Biochemist: What are the two sequences?

Structural biologist: The target is the methylaspartate mutase sigma subunit from Actinomycetes: MTGTTGSGRGVLVLGVTASDAHSVANQLIAHRLRAEGYTVHNLGACTSIEEFARAVREHPETLAVVVGSLNGHAYDDLRPLPAARAAGELACPVVLGGNLSVGSHKDGGTEDRLRALGVDHVLTGLGDLVPLLHELERRAAAARAPRAG

The starting design is a 94-residue minibinder: HRSFRRAFADSEDFEELFDLFLELAEILDEQLDEQIEQVERKMRRRGRNPENVGAIILDEYYHVLRQFRDELEEEYGGNKEDFQAAKEEFRRLQ

Structure prediction before any mutation:
Amino acid sequence: MTGTTGSGRGVLVLGVTASDAHSVANQLIAHRLRAEGYTVHNLGACTSIEEFARAVREHPETLAVVVGSLNGHAYDDLRPLPAARAAGELACPVVLGGNLSVGSHKDGGTEDRLRALGVDHVLTGLGDLVPLLHELERRAAAARAPRAG
Amino acid sequence: HRSFRRAFADSEDFEELFDLFLELAEILDEQLDEQIEQVERKMRRRGRNPENVGAIILDEYYHVLRQFRDELEEEYGGNKEDFQAAKEEFRRLQ
């Protein structure tokens, strides 16, 4: 019926947190997401919350912002996120993955603090990313349907 | 180690995992210098010292390749010679 295929599944903004120069996983993730049919605006390493917000303003149809952090400083790098959320500058879902903490304990307290900053989804494994994005895609499609909740 | 299968392929077949490895290795190798330069430029624009960027990215590059190799060798450890032969064939096709 519709001729739409996997290409054109939605727009993603992708990057690595402000203090983090790690770029290799970022490129692999971009490649995988493009292979899944997403349009990926990859901001790369050392990307501030302000830069993520600007990209979303330039692409208001963005399905999600996907953030990586491998250097263990995700919490500190994401401290500007609550202000950006309160200002309405980052309204779409924010997904965070990678090595999310520094130090000896990696319990649910770290994840809870990240969620308190405004992170909507914290991935414990990279294999969960594509299934999550498919779910977010379904939610976005449902929100456009004329079904009353 | 099994995160590569979940993240990058649905198959447990050696041929499919090895094809994925070759594709990803090609992407990484072709983009390495550009990625280093891009991050260095970004840091300079912000008045930050980029001296360690190359080392960080190269270390990450080798770590990722080692993870690929280790995962394939754990799954197909008796086939190291086949693995090396396939890598050389991949280079020849480039």
């Amino acid at each position: 019926m519709t001729g739409t295929t996997g290409s054109g599944r939605g727009v993603l903004v992708l990057g690595v947190t402000a203090s983090d120069a790690h770029s290799v996983a970022n490129q692999l993730i971009a490649h995988r997401l493009r292979a899944e049919g997403y349009t990926v605006h990859n901001l790369g390493a050392c990307t501030s919350i302000e830069e993520f917000a600007r990209a979303v303003r330039e692409h208001p149809e963005t399905l999600a912002v996907v953030v990586g952090s491998l250097n263990g400083h995700a919490y500190d790098d994401l401290r500007p996120l609550p202000a950006a959320r309160a200002a309405g500058e980052l309204a779409c879902p924010v997904v965070l993955g990678g090595n999310l903490s520094v130090g000896s304990h990696k319990d649910g307290g770290t994840e809870d603090r990240l969620r308190a900053l405004g992170v909507d989804h914290v991935l414990t494994g990279l294999g969960d990313l594509v299934p999550l994005l498919h779910e977010l895609e379904r939610r976005a499609a449902a929100a456009r349907a004329p079904r009353a909740g | 180690h099994r995160s590569f299968r979940r993240a990058f392929a649905d198959s447990e077949d050696f041929e499919e995992l090895f094809d994925l490895f070759l594709e990803l290795a090609e992407i990484l190798d072709e983009q390495l210098d550009e990625q280093i330069e891009q991050v260095e430029r970004k840091m300079r624009r912000r008045g930050r010292n980029p001296e360690n960027v190359g080392a960080i990215i190269l270390d990450e590059y080798y770590h990722v390749l080692r993870q690929f190799r280790d995962e394939l060798e754990e799954e197909y450890g008796g086939n190291k010679e086949d693995f090396q032969a396939a890598k050389e064939e991949f280079r020849r096709l480039q």

Biochemist: Where does it sit?

Structural biologist: Mainly its second and third helices cover the target's A18 to R32 stretch and L43 to T47 loop. The structures and every shift in binding come from computation, without experimental confirmation.

Biochemist: What about the binder mutant R6L/L28Y/R46W?

Structural biologist: R6 grazes target G127, and binder L28 rests on target V24 and L28. R46 hydrogen-bonds to the target's C46 backbone and pairs with its E51. The mutant is predicted to be severely damaging. No reliable pose emerges; the bulky rings may not fit.

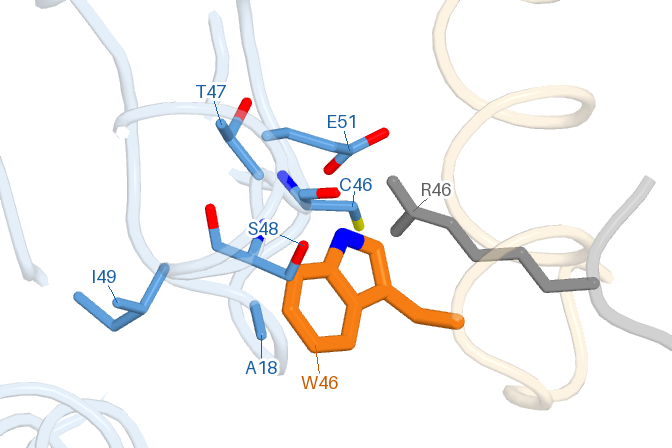
R46W overlaid on the earlier pose near target C46 and E51, with the old side chain gray, the new orange and target residues blue. Here and below, any dashes link polar atoms that lie close in one sampled model; only those that persist from model to model count as bonds in the text.

Biochemist: And H1P/R46Q/R48K?

Structural biologist: H1 has no lasting contact, while R46 and R48 hydrogen-bond to the target backbone at C46 and A18. Predicted affinity increases, making this the running best. Both bonds survive, and binder K42 takes over the salt bridge to target E51 while gaining a bond to the C46 backbone. Removing a competing arginine may allow that.

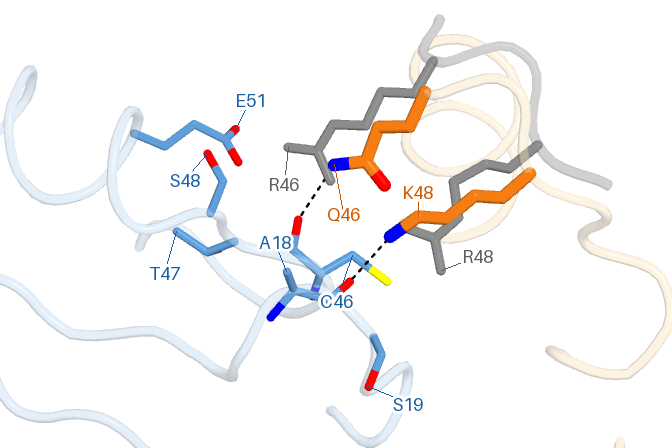
R46Q/R48K beside target A18, C46 and E51.

Biochemist: What does F8Y/I57A/E60D do?

Structural biologist: F8 lies against target L28 and I29, and I57 brushes target A21, S23 and V24. E60, on the third helix, hydrogen-bonds to the target backbone from S23 to A25. Predicted affinity falls sharply, with no dependable pose. Aspartate may be too short for that backbone, though the other changes could contribute.

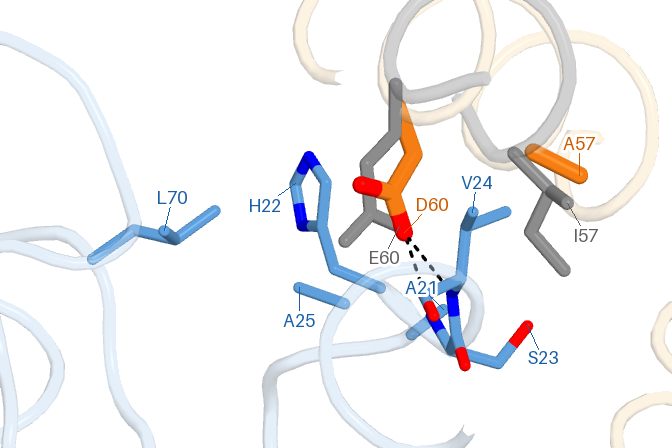
E60D/I57A near target A21 to A25.

Biochemist: How about Q31N/Q67E?

Structural biologist: Q31 skims target Q27, and Q67 has no steady partner. The pair is predicted to be tolerated, without gain, and is not kept. Neither new residue holds a contact, suggesting both are peripheral.

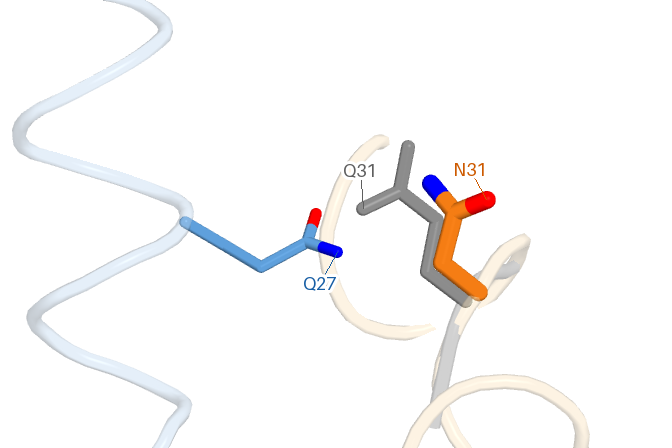
Q31N near target Q27.

Biochemist: And Q35M/V64I?

Structural biologist: Q35, on the second helix, hydrogen-bonds to target S23 and leans on Q27; V64, on the third, touches target V24. This is predicted to improve binding and becomes the running best. M35 trades the bond for packing across target S23, V24 and Q27, while I64 extends to target A25 and L28. Together they probably bury this hydrophobic patch better.

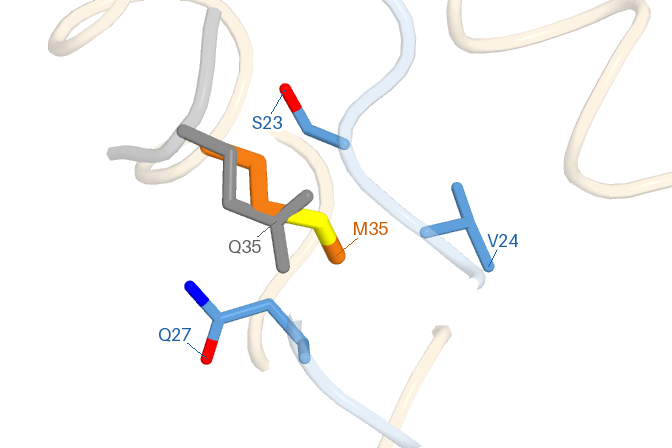
Q35M beside target S23, V24 and Q27.

Biochemist: What happens with M35R/K42R?

Structural biologist: M35 covers that patch. K42 hydrogen-bonds to target L43, A45, C46 and T47 and pairs with E51. The changes are expected to hurt. R35 loses target V24, and R42 keeps the salt bridge but not the L43 and T47 bonds. Positive charge alone seems insufficient at 42.

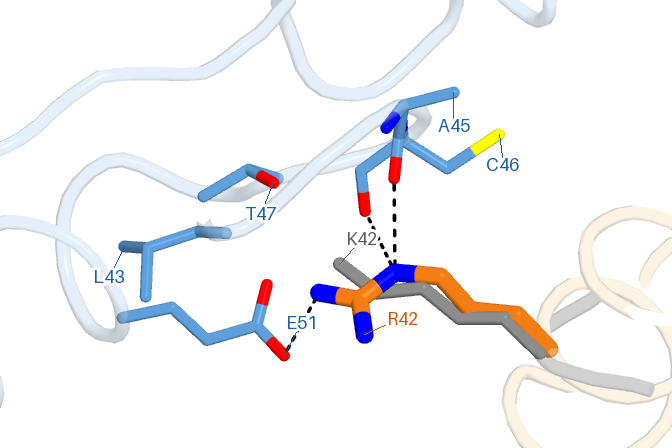
K42R among target L43, A45, C46, T47 and E51.

Biochemist: What about F8L/I56A?

Structural biologist: F8 contacts target L28 and L126, and I56 covers target A21 and H22. Predicted affinity is much lower. Neither smaller residue holds the target, and binder V39 loses target A21 and A45, so lost nonpolar packing is the likely cause.

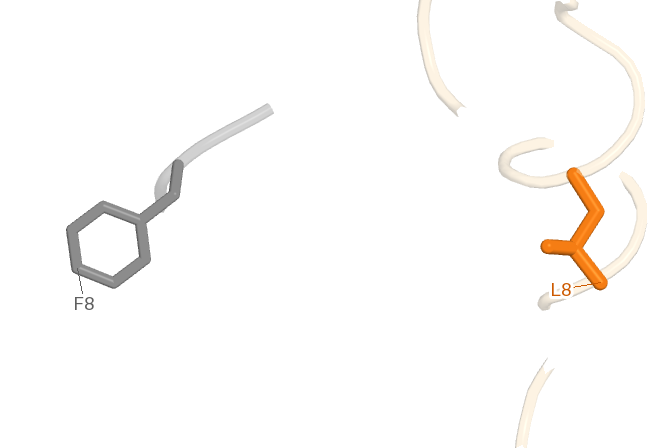
F8L with the old binder overlaid on the new pose and no target residue near enough to draw.

Biochemist: And V39I/I56T?

Structural biologist: V39 sits on target A21 and A45, and I56 on A21 and H22. This is predicted to impair binding greatly. I39 keeps only A45 and T56 only H22. Both release target A21, which may need closely fitted hydrophobic neighbors.

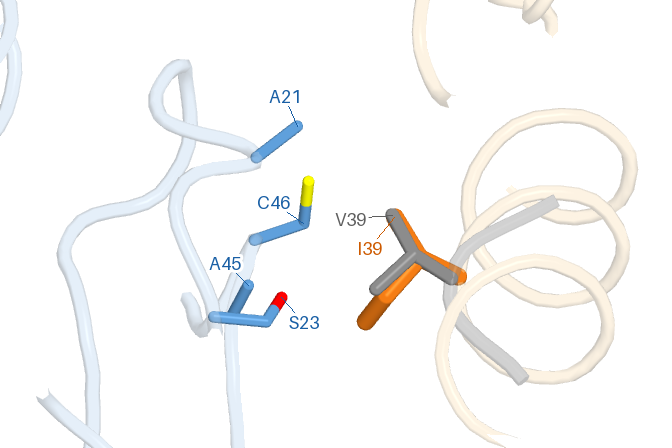
V39I near target A21 and A45.

Biochemist: How does L28Q/E60M fare?

Structural biologist: Binder L28 meets target V24 and L28. E60 has its backbone bonds and also touches target H22, V24 and L70. Predicted affinity drops steeply, and the pose is uncertain. Methionine cannot replace the carboxylate's hydrogen bonds, and glutamine probably suits the greasy patch poorly.

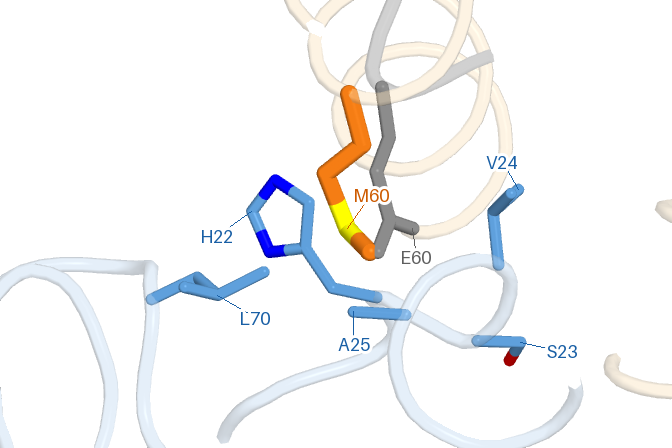
E60M overlaid on the earlier pose near target H22 to A25.

Biochemist: What about A7E/E60Y?

Structural biologist: A7, on the first helix, touches target L126 and bonds through its backbone to target R32; E60 holds the target's S23 to A25 backbone. The pair is expected to hurt badly. No convincing pose forms, perhaps because tyrosine cannot mimic glutamate there.

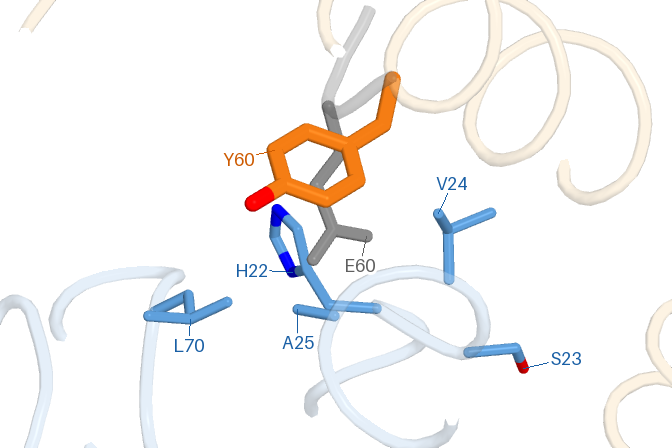
E60Y near target H22 to A25 and L70.

Biochemist: And A7Y/E60H?

Structural biologist: The same contacts are at stake, and the mutant is predicted to be highly damaging. Y7 spreads over target I29, R32, L126, G127 and L129, while H60 lies against target H22, V24 and A25 without hydrogen bonds. Extra packing apparently cannot replace them. Glutamate likely caps the start of that target helix, where backbone NH groups need acceptors.

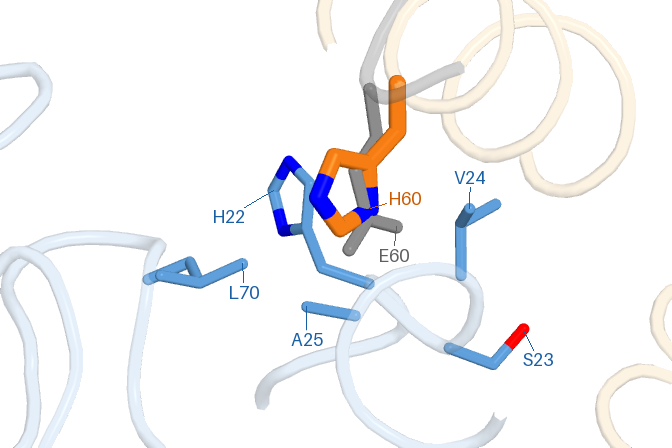
E60H beside target H22, V24 and A25.

Biochemist: What does A7Q/Y61A do?

Structural biologist: A7 contacts target R32 and L126, while Y61 only grazes target V24. This is predicted to be advantageous and becomes the running best. Q7 has no steady contact, and A61 still grazes V24. The pose shifts: binder E23 hydrogen-bonds to target H31 and binder I27 meets target Q27, while F8 leaves target L126. The reseating may help, but the contacts don't reveal which change drives it.

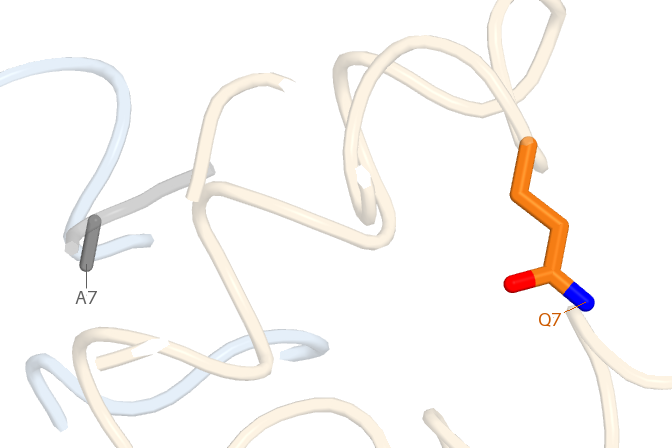
A7Q with the old binder overlaid on the new pose and no target residue within drawing range.

Biochemist: How about S3L/R5E/Q67E?

Structural biologist: None of these holds the target steadily. Predicted affinity is essentially unchanged, so the running best stands. L3 reaches target L70 and E5 brushes target T124, but binder E23 loses its bond to target H31, possibly cancelling any benefit.

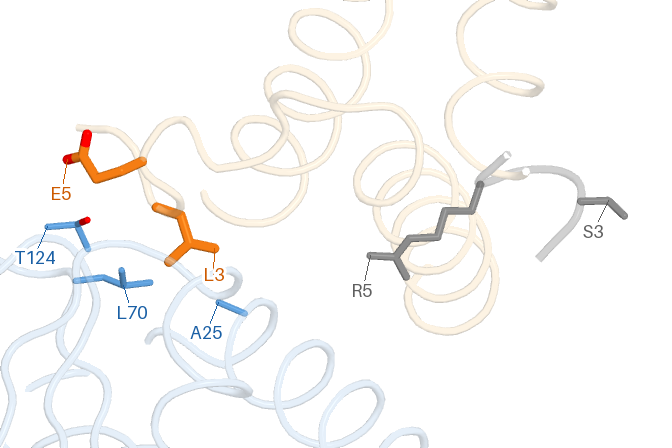
S3L/R5E with the old binder overlaid on the new pose, near target A25, L70 and T124.

Biochemist: And K42N/Q67L?

Structural biologist: K42 engages target A45, C46, T47 and E51; Q67 has no partner. Predicted affinity decreases greatly. L67 just reaches target V102. N42 bonds to the target's L43 and A45 backbone but loses T47 and E51, although binder R45 picks up E51. Lysine's reach and charge probably both matter.

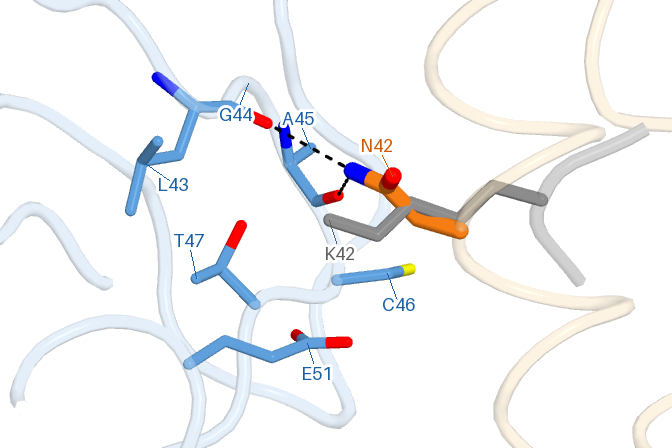
K42N near target L43 to T47 and E51.

Biochemist: What about I57V/Q67E?

Structural biologist: I57 rests on target S23, and Q67 is free of it. The mutant is predicted to impair binding. V57 only skims target A21, S23 and V24. Since Q67E appeared in neutral mutants, the shorter side chain at 57 is the likelier cause.

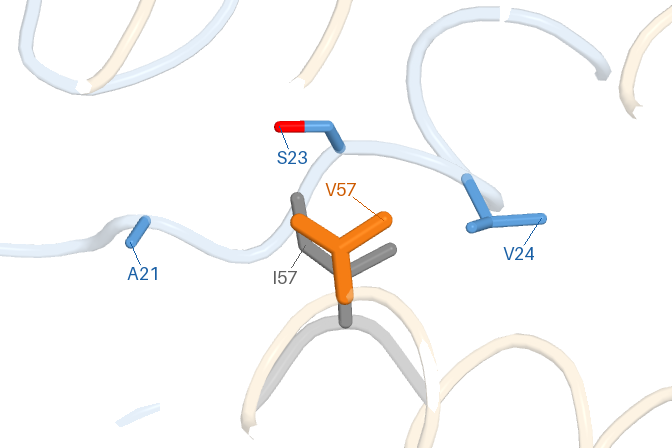
I57V near target A21, S23 and V24.

Biochemist: And L24K/Q67F/E71S?

Structural biologist: Binder L24 lightly touches target V24 and L28; Q67 and E71 have no lasting contacts. Predicted affinity is lower. K24 reaches target L28, but binder I27 loses target Q27 and E60 loses target L70. The longer side chain may disturb the seating.

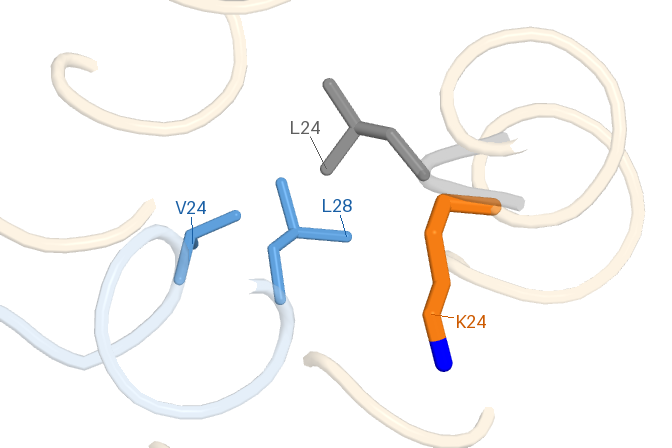
L24K near target V24 and L28.

Biochemist: How does L24M/F68Y/E71T fare?

Structural biologist: L24 and E71 are as before, and F68 lies on target L28. This is expected to hurt. M24 contacts target L28, but Y68 lets go of it, and binder I27 again loses target Q27. A longer residue at 24, or a hydroxyl near that leucine, may fit poorly.

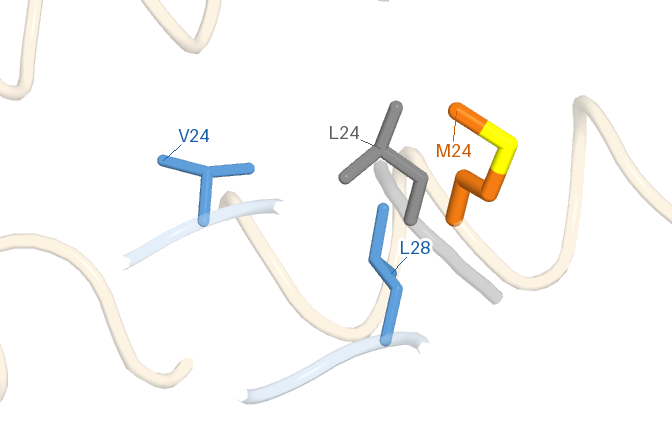
L24M near target V24 and L28.

Biochemist: Which design is best overall?

Structural biologist: The one carrying H1P/A7Q/Q35M/R46Q/R48K/Y61A/V64I, with a confidently modelled interface and much higher predicted affinity than the start: PRSFRRQFADSEDFEELFDLFLELAEILDEQLDEMIEQVERKMRRQGKNPENVGAIILDEAYHILRQFRDELEEEYGGNKEDFQAAKEEFRRLQ

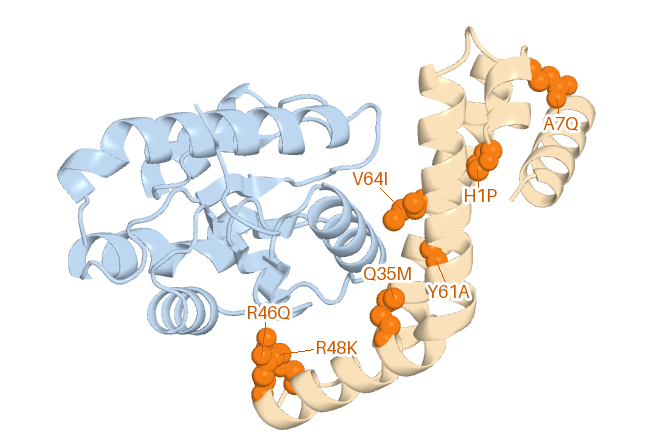
The final complex, with the target pale blue, the binder pale orange and changed side chains as orange spheres.

Biochemist: So what does this target want?

Structural biologist: The predictions favor glutamate at binder position 60 for the target's S23 to A25 backbone, and lysine at 42 for its A45 to T47 loop and E51. Binder Q46, K48 and E23 add hydrogen bonds to target C46, A18 and H31.

Around these they favor fitted hydrophobic side chains: binder L28, M35 and I64 on target V24, V39 and I56 on target A21, I57 on target S23, and F68 on target L28. Binder positions 31 and 67 look permissive.

They argue against replacing E60 or K42, shrinking I56 or I57, lengthening L24, or putting polar groups on the hydrophobic patch. Since changes always came in groups, each single-position preference remains an inference.